# Editing a nanobody against an Imm33 domain protein

The target, a bacterial immunity protein with an Imm33 domain: MINNSDFGGFIVSNNILEGKPIRYTFRDQSSIPQLNGWNLLSIEDDEEYLSDAANFKILGADSIYEIAPVMLEIFEAPYGTDLCWLYEEGVHVGFYDLIEERETTIEEILSSAK

The starting nanobody: EVQLVESGGGLVQPGGSLRLSCAASGFTFGFYFMSWVRQAPGKGLEWVAVISSSGSTIDYVDSVKGRFTISRDNAKKSLYLQMNSLRAEDTAVYYCARARFKLEALLVEGLAVRGQGTLVTVSS

In silico complex, binder last:
Amino acid sequence: MINNSDFGGFIVSNNILEGKPIRYTFRDQSSIPQLNGWNLLSIEDDEEYLSDAANFKILGADSIYEIAPVMLEIFEAPYGTDLCWLYEEGVHVGFYDLIEERETTIEEILSSAK
Amino acid sequence: EVQLVESGGGLVQPGGSLRLSCAASGFTFGFYFMSWVRQAPGKGLEWVAVISSSGSTIDYVDSVKGRFTISRDNAKKSLYLQMNSLRAEDTAVYYCARARFKLEALLVEGLAVRGQGTLVTVSS
């Protein structure tokens, strides 16, 4: 889990760990070798929540697989990727690309031609 | 394209004041936390200040508390840093940066979106 250096660490909102929906997933370039650049935020993360670093955890790929396995499918997406999660009846059905402002697919997310 | 453009730097004597500005374009400014980071000559990046999306939450590195004031104008898509009582150790290139949450802003080396910077030199 924490020793899986091939993936590094994801920053994840505690609200997500407590079962609240993921809304935003985005990848920042990081010079910190333990971090892979991926961030996962919940729809429940209001401004006050976002202002407190204690509300976030660093998770490895094994933990991410249990809560958001699609993150491993898109793991190689380029830095700067910025996505909103789309749901139908509480089930994740796709992504909206916040940069291109359109619905997107995993294949398009992984493309370097975005 | 996402762009952040800093301005307002220059040469100032110790004890003096400067006001930095950052003009943002290419994204919905009011959805993001904004921060100022700086890089002194030969040193790494240092987080200076962060302000939440609405401006309701503000924090500073201890060395500038009481001297610097971060502010934003969401209608003008602009971020500001009022710097008073400047000291020689404040000499640096100052960057504005975008973040989705406070922890991201504090991880200064991980900020993907920042401008090219504006130089502040505090010297007698």

The site includes target strand residues Ile11, Phe26, Leu41 and Asp82, helical residues Glu47, Leu50 and Ser51, and the loop around Asp28 and Ile32. The nanobody's CDR1 and CDR2 loops meet the helical part, while CDR3 reaches all three.

Numbering is sequential along each chain, with no antibody scheme, and residues belong to the binder unless marked as the target's. All structures and binding effects are computed estimates, untested by experiment.

## Round 1

Problem: Does phenylalanine in place of Leu107 reduce predicted binding?

Solution: Yes, sharply. Leu107 in CDR3 rests against target Ile32, and the variant has no reliable modelled pose. A rigid ring may fit this loop less well than a branched aliphatic chain.

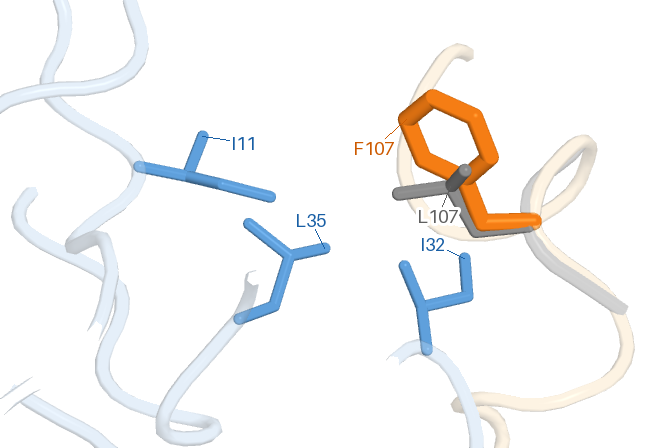
Phenylalanine (orange) in place of Leu107 (gray), overlaid on the earlier pose, with target Ile11, Ile32 and Leu35 in blue. Here and below, any dashes link polar atoms that lie close in one sampled model; the discussion ignores those that don't recur across predictions.

## Round 2

Problem: With tyrosine in place of Phe33, would binding suffer?

Solution: Yes, predicted binding suffers badly. This CDR1 ring lies against target Glu47, Leu50 and Ser51. Tyrosine gives no dependable pose, perhaps because its added hydroxyl is hard to accommodate there.

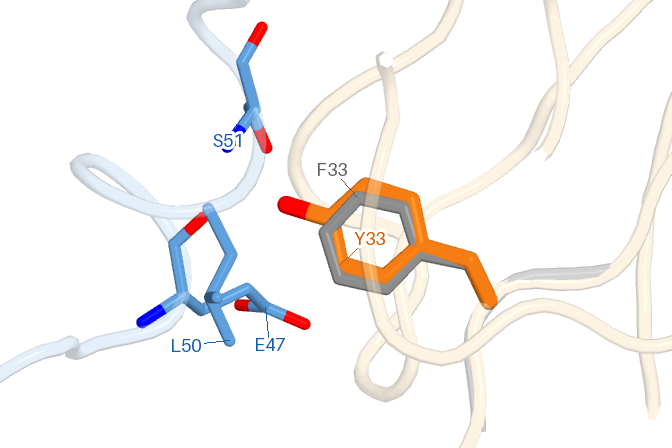
Tyrosine in place of Phe33, overlaid beside target Glu47, Leu50 and Ser51.

## Round 3

Problem: Would tyrosine in place of Ser54 help or hurt the interaction?

Solution: It is predicted to hurt greatly. Ser54 in CDR2 hydrogen-bonds to target Glu47 through both backbone and side chain. The variant cannot be placed reliably, and tyrosine's hydroxyl probably sits too far out to substitute for serine's.

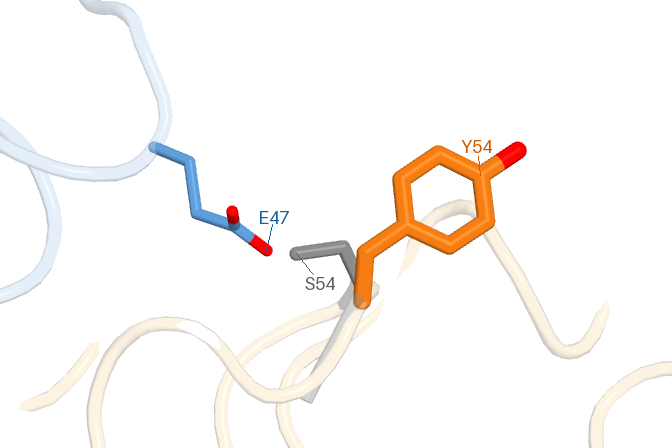
Tyrosine in place of Ser54, overlaid beside target Glu47.

## Round 4

Problem: What happens to binding with lysine in place of Glu104?

Solution: Predicted binding deteriorates steeply. Glu104 in CDR3 touches target Phe26 and the similarly charged target Asp28. Reversing the charge might seem attractive, yet no convincing pose emerges. The contacts do not explain this loss.

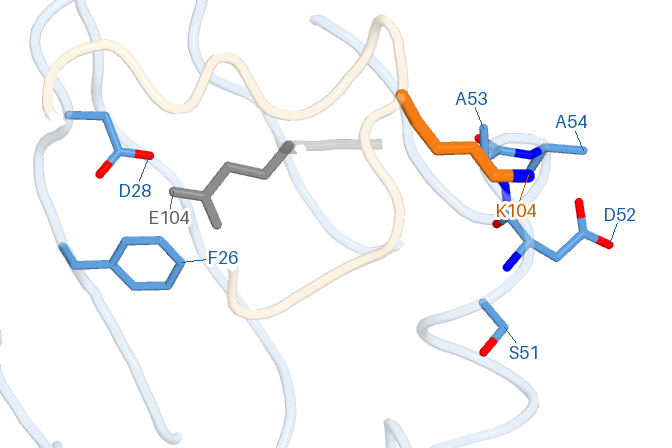
Lysine in place of Glu104, overlaid with target Phe26, Asp28 and Asp52.

## Round 5

Problem: Does histidine in place of Ser54 make a better binder?

Solution: No, a far worse one is predicted, with no settled pose. A second ring has now failed to replace the serine that bonds to target Glu47, suggesting a need for a small hydrogen-bond donor.

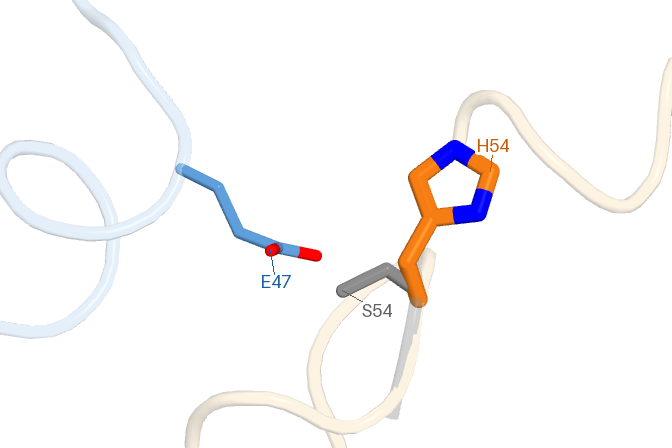
Histidine in place of Ser54, overlaid beside target Glu47.

## Round 6

Problem: Does tyrosine in place of Arg100 reduce predicted binding?

Solution: Yes, severely. Arg100 in CDR3 lies against target Phe26 and Leu41 and forms a salt bridge with target Asp82. Tyrosine offers a packing surface but no positive charge, which may be why its pose is uncertain.

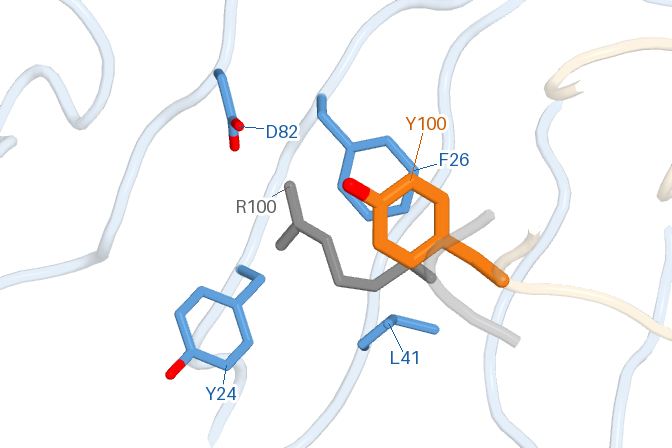
Tyrosine in place of Arg100, overlaid with target Tyr24, Phe26, Leu41 and Asp82.

## Round 7

Problem: With glutamine in place of Arg100, would binding suffer?

Solution: Yes, predicted binding falls heavily, and no trustworthy pose remains. Glutamine is polar and flexible but shorter and neutral, again pointing to the value of pairing a charge with target Asp82.

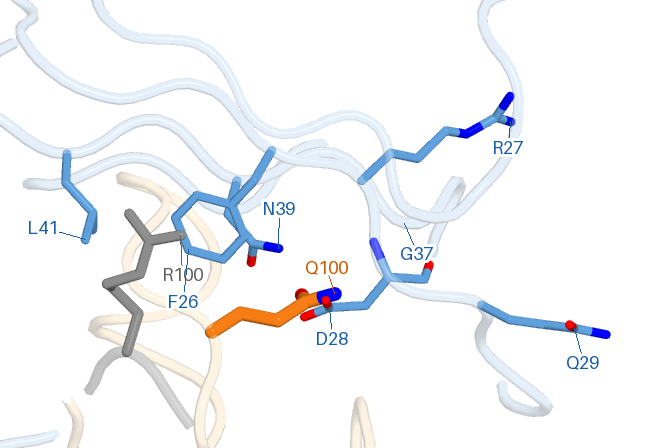
Glutamine in place of Arg100, overlaid with target Phe26, Asn39 and Leu41.

## Round 8

Problem: Would arginine in place of Phe101 help or hurt the interaction?

Solution: It is expected to hurt badly. Phe101 in CDR3 nestles among target Ile11, Phe26, Asn39, Leu41, Leu50 and Phe56. The variant lacks a reliable pose, plausibly because burying a charge in this largely hydrophobic patch is costly.

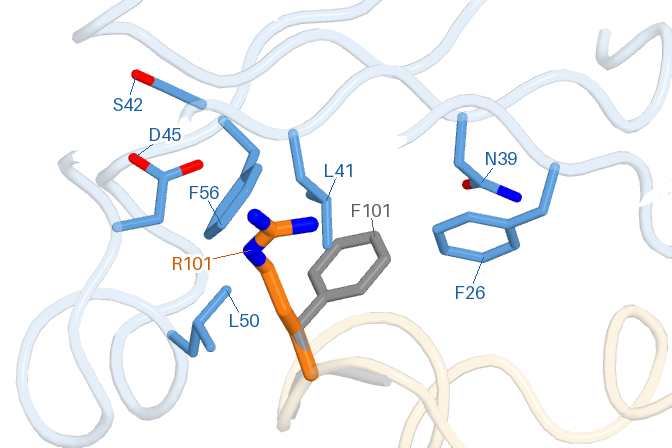
Arginine in place of Phe101, overlaid with target Phe26, Leu41, Leu50 and Phe56.

## Round 9

Problem: What happens to binding with glutamine in place of Glu109?

Solution: Predicted binding improves, and this variant replaces the starting design as the running best. Glu109 in CDR3 hydrogen-bonds to target Ser31, whereas glutamine leans on target Ser30. Shedding a negative charge may suit a loop that carries target Asp28.

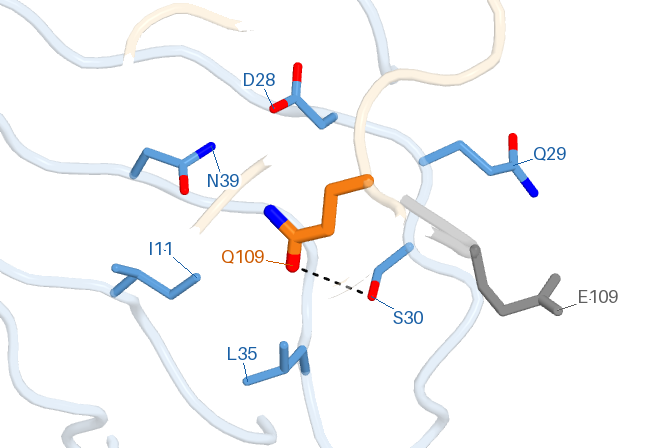
Glutamine in place of Glu109, with the old binder overlaid, near target Asp28, Gln29 and Ser30.

## Round 10

Problem: Does tryptophan in place of Ser53 make a better binder?

Solution: Yes, a far better one is predicted, and the edit joins Gln109 in the running best. Ser53 in CDR2 hydrogen-bonds to target Glu47. Tryptophan bonds to that residue through its backbone and also presses against target Glu47 and Leu50, so its broad ring probably helps by covering more of the helix. Nearby, Thr57 gains a hydrogen bond to target Ser51, while Phe33 loses its contact with target Glu47.

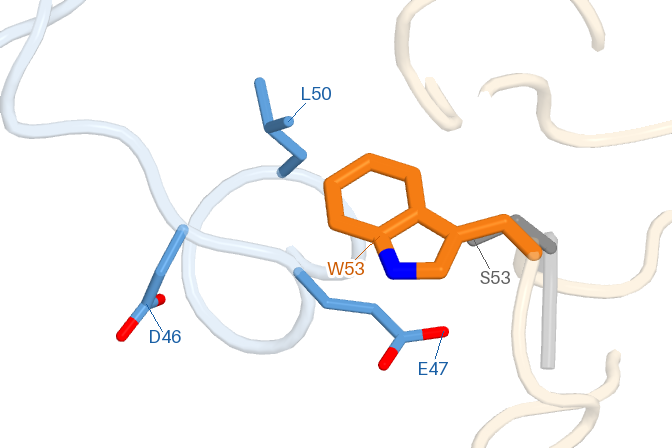
Tryptophan in place of Ser53, with target Asp46, Glu47 and Leu50.

## Round 11

Problem: Does aspartate in place of Ser54 reduce predicted binding?

Solution: Yes, drastically, leaving no dependable pose. Aspartate is fairly small, but it exchanges a donor to target Glu47 for a charge likely to repel it. Small size alone seems insufficient.

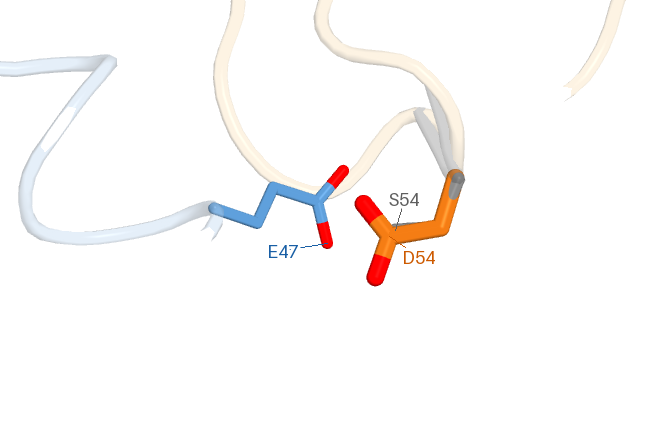
Aspartate in place of Ser54, overlaid beside target Glu47.

## Round 12

Problem: With tyrosine in place of Leu107, would binding suffer?

Solution: Yes, predicted binding suffers greatly. Leucine touches only target Ile32, while tyrosine also reaches target Ile11 and Leu35 and makes backbone hydrogen bonds with target Ser31. Elsewhere, Trp53 gains a hydrogen bond to target Glu47, and Gln109 loses its packing against target Ser30. That loss may matter, but the mostly richer contacts do not explain so large a drop.

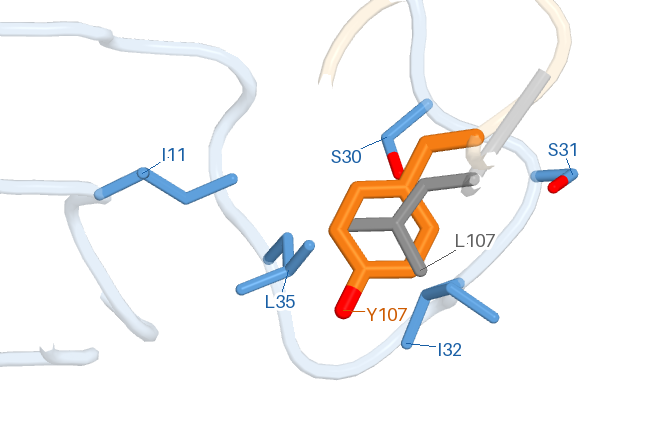
Tyrosine in place of Leu107, with target Ile11, Ser31, Ile32 and Leu35.

## Round 13

Problem: Would asparagine in place of Phe31 help or hurt the interaction?

Solution: It is predicted to help, and Asn31 joins Trp53 and Gln109 in the running best. Neither side chain at this CDR1 position touches the target consistently, so contacts offer no explanation. An indirect effect on loop shape is possible.

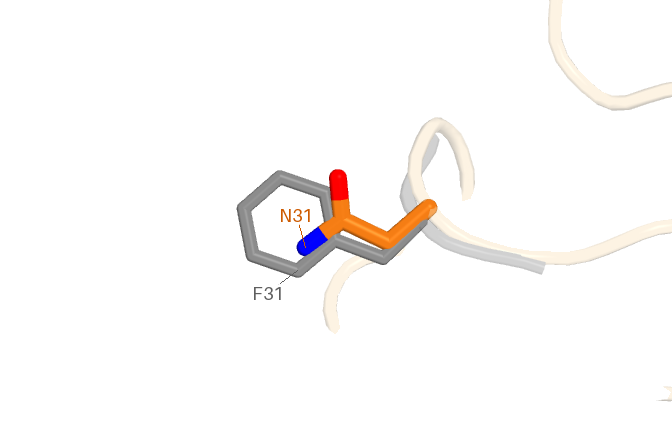
Asparagine in place of Phe31, with no target residue near enough to draw.

## Round 14

Problem: What happens to binding when the running best now carries glutamine in place of Arg100?

Solution: Predicted binding again deteriorates sharply, with no settled pose. Arginine here touches target Phe26 and pairs with target Asp82, and the gains elsewhere apparently cannot make up for removing it.

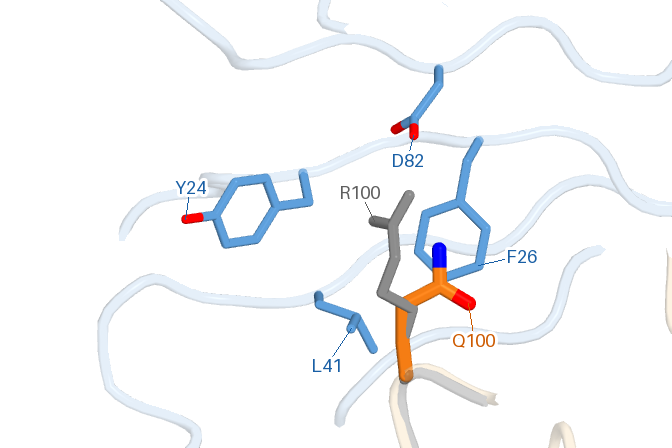
Glutamine in place of Arg100, overlaid with target Tyr24, Phe26, Leu41 and Asp82.

## Round 15

Problem: Does serine in place of Thr57 make a better binder?

Solution: No, predicted binding is about the same, so Thr57 stays. This CDR2 threonine sits against target Ser51 and hydrogen-bonds to it, whereas serine only grazes it. The contact appears to contribute little.

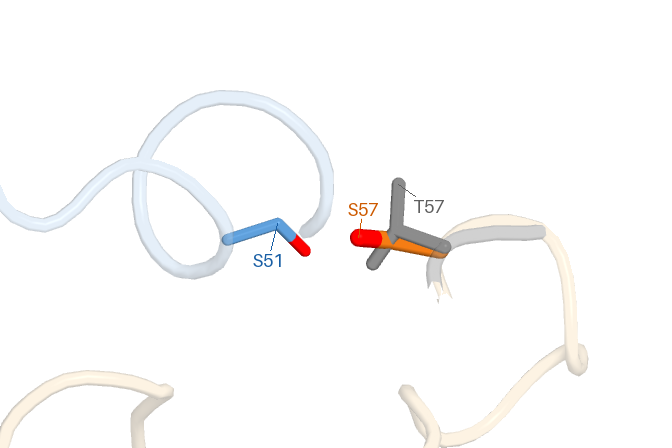
Serine in place of Thr57, with target Ser51.

## Round 16

Problem: Does methionine in place of Phe33 reduce predicted binding?

Solution: Yes, by a wide margin. Both side chains touch target Leu50 and Ser51, but with methionine Ser56 loses its hydrogen bond to target Glu47, while Gln109 gains one to target Asn39. Taken with the tyrosine result, this suggests that a rigid, wholly nonpolar ring fits best and may help position CDR2.

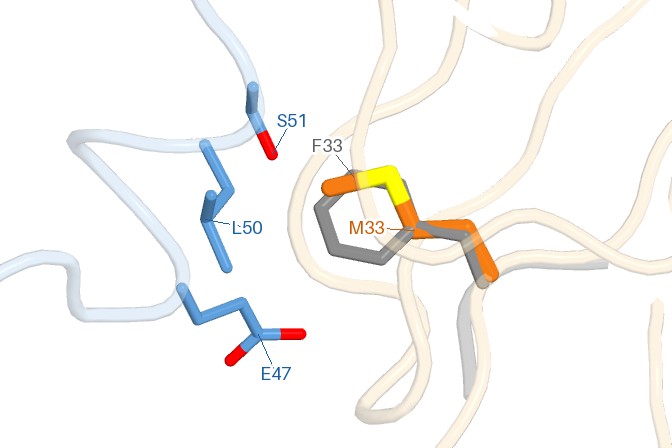
Methionine in place of Phe33, with target Glu47, Leu50 and Ser51.

## Round 17

Problem: With glutamate in place of Gln109, would binding suffer?

Solution: Yes, predicted binding weakens. In the running best, glutamine touches target Asp28 and Ser30 and hydrogen-bonds to the latter. Glutamate touches target Ser31 instead, consistent with an acid avoiding target Asp28.

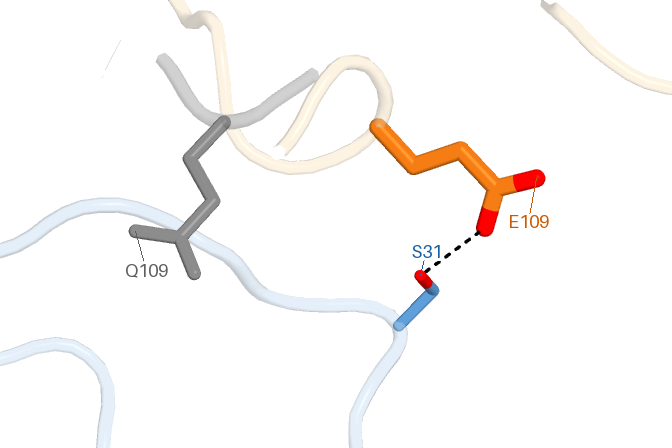
Glutamate in place of Gln109, with the old binder overlaid, near target Ser31.

## Round 18

Problem: Would histidine in place of Leu107 help or hurt the interaction?

Solution: It is predicted to hurt severely. Histidine keeps leucine's contact with target Ile32, adds target Leu35 and forms a backbone hydrogen bond with target Ser31, but Gln109 loses its hydrogen bond to target Ser30. All three rings tried here fare poorly, perhaps because they disturb how CDR3 meets this loop.

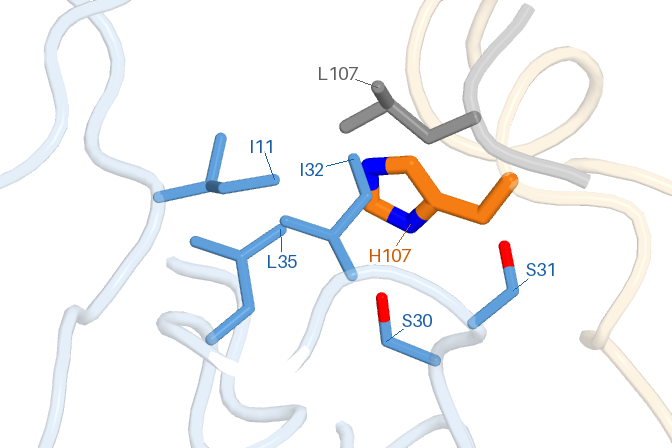
Histidine in place of Leu107, with target Ser30, Ser31, Ile32 and Leu35.

## What the target wants

The best design carries asparagine in place of Phe31, tryptophan in place of Ser53 and glutamine in place of Glu109. Its interface is modelled with confidence, and its predicted binding is far better than the starting design's.

Its sequence: EVQLVESGGGLVQPGGSLRLSCAASGFTFGNYFMSWVRQAPGKGLEWVAVISWSGSTIDYVDSVKGRFTISRDNAKKSLYLQMNSLRAEDTAVYYCARARFKLEALLVQGLAVRGQGTLVTVSS

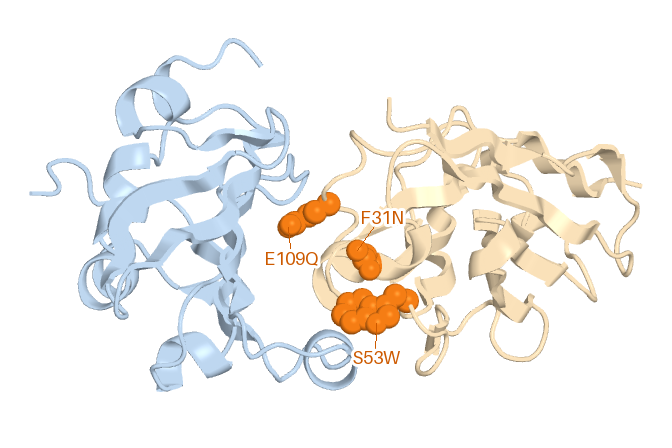
The final complex, with the target pale blue, the binder pale orange and the changed side chains as orange spheres.

Against the target's strands, the predictions favor a hydrophobic ring at binder position 101 and an arginine at 100 to pair with target Asp82. At the helix, they favor phenylalanine at 33, a broad aromatic side chain at 53, and a small donor at 54, where serine joins Ser52 and Ser56 around target Glu47. Along the target's loop, they favor leucine at 107 and a neutral amide at 109. Asparagine is preferred to phenylalanine at 31 without any steady contact, and 57 accepts threonine or serine.

The predictions disfavor rings or an acid at 54, rings at 107, tyrosine or methionine at 33, a neutral residue at 100, and a positive charge at 101 or 104. Extra contacts or an appealing charge pairing do not by themselves ensure better predicted binding.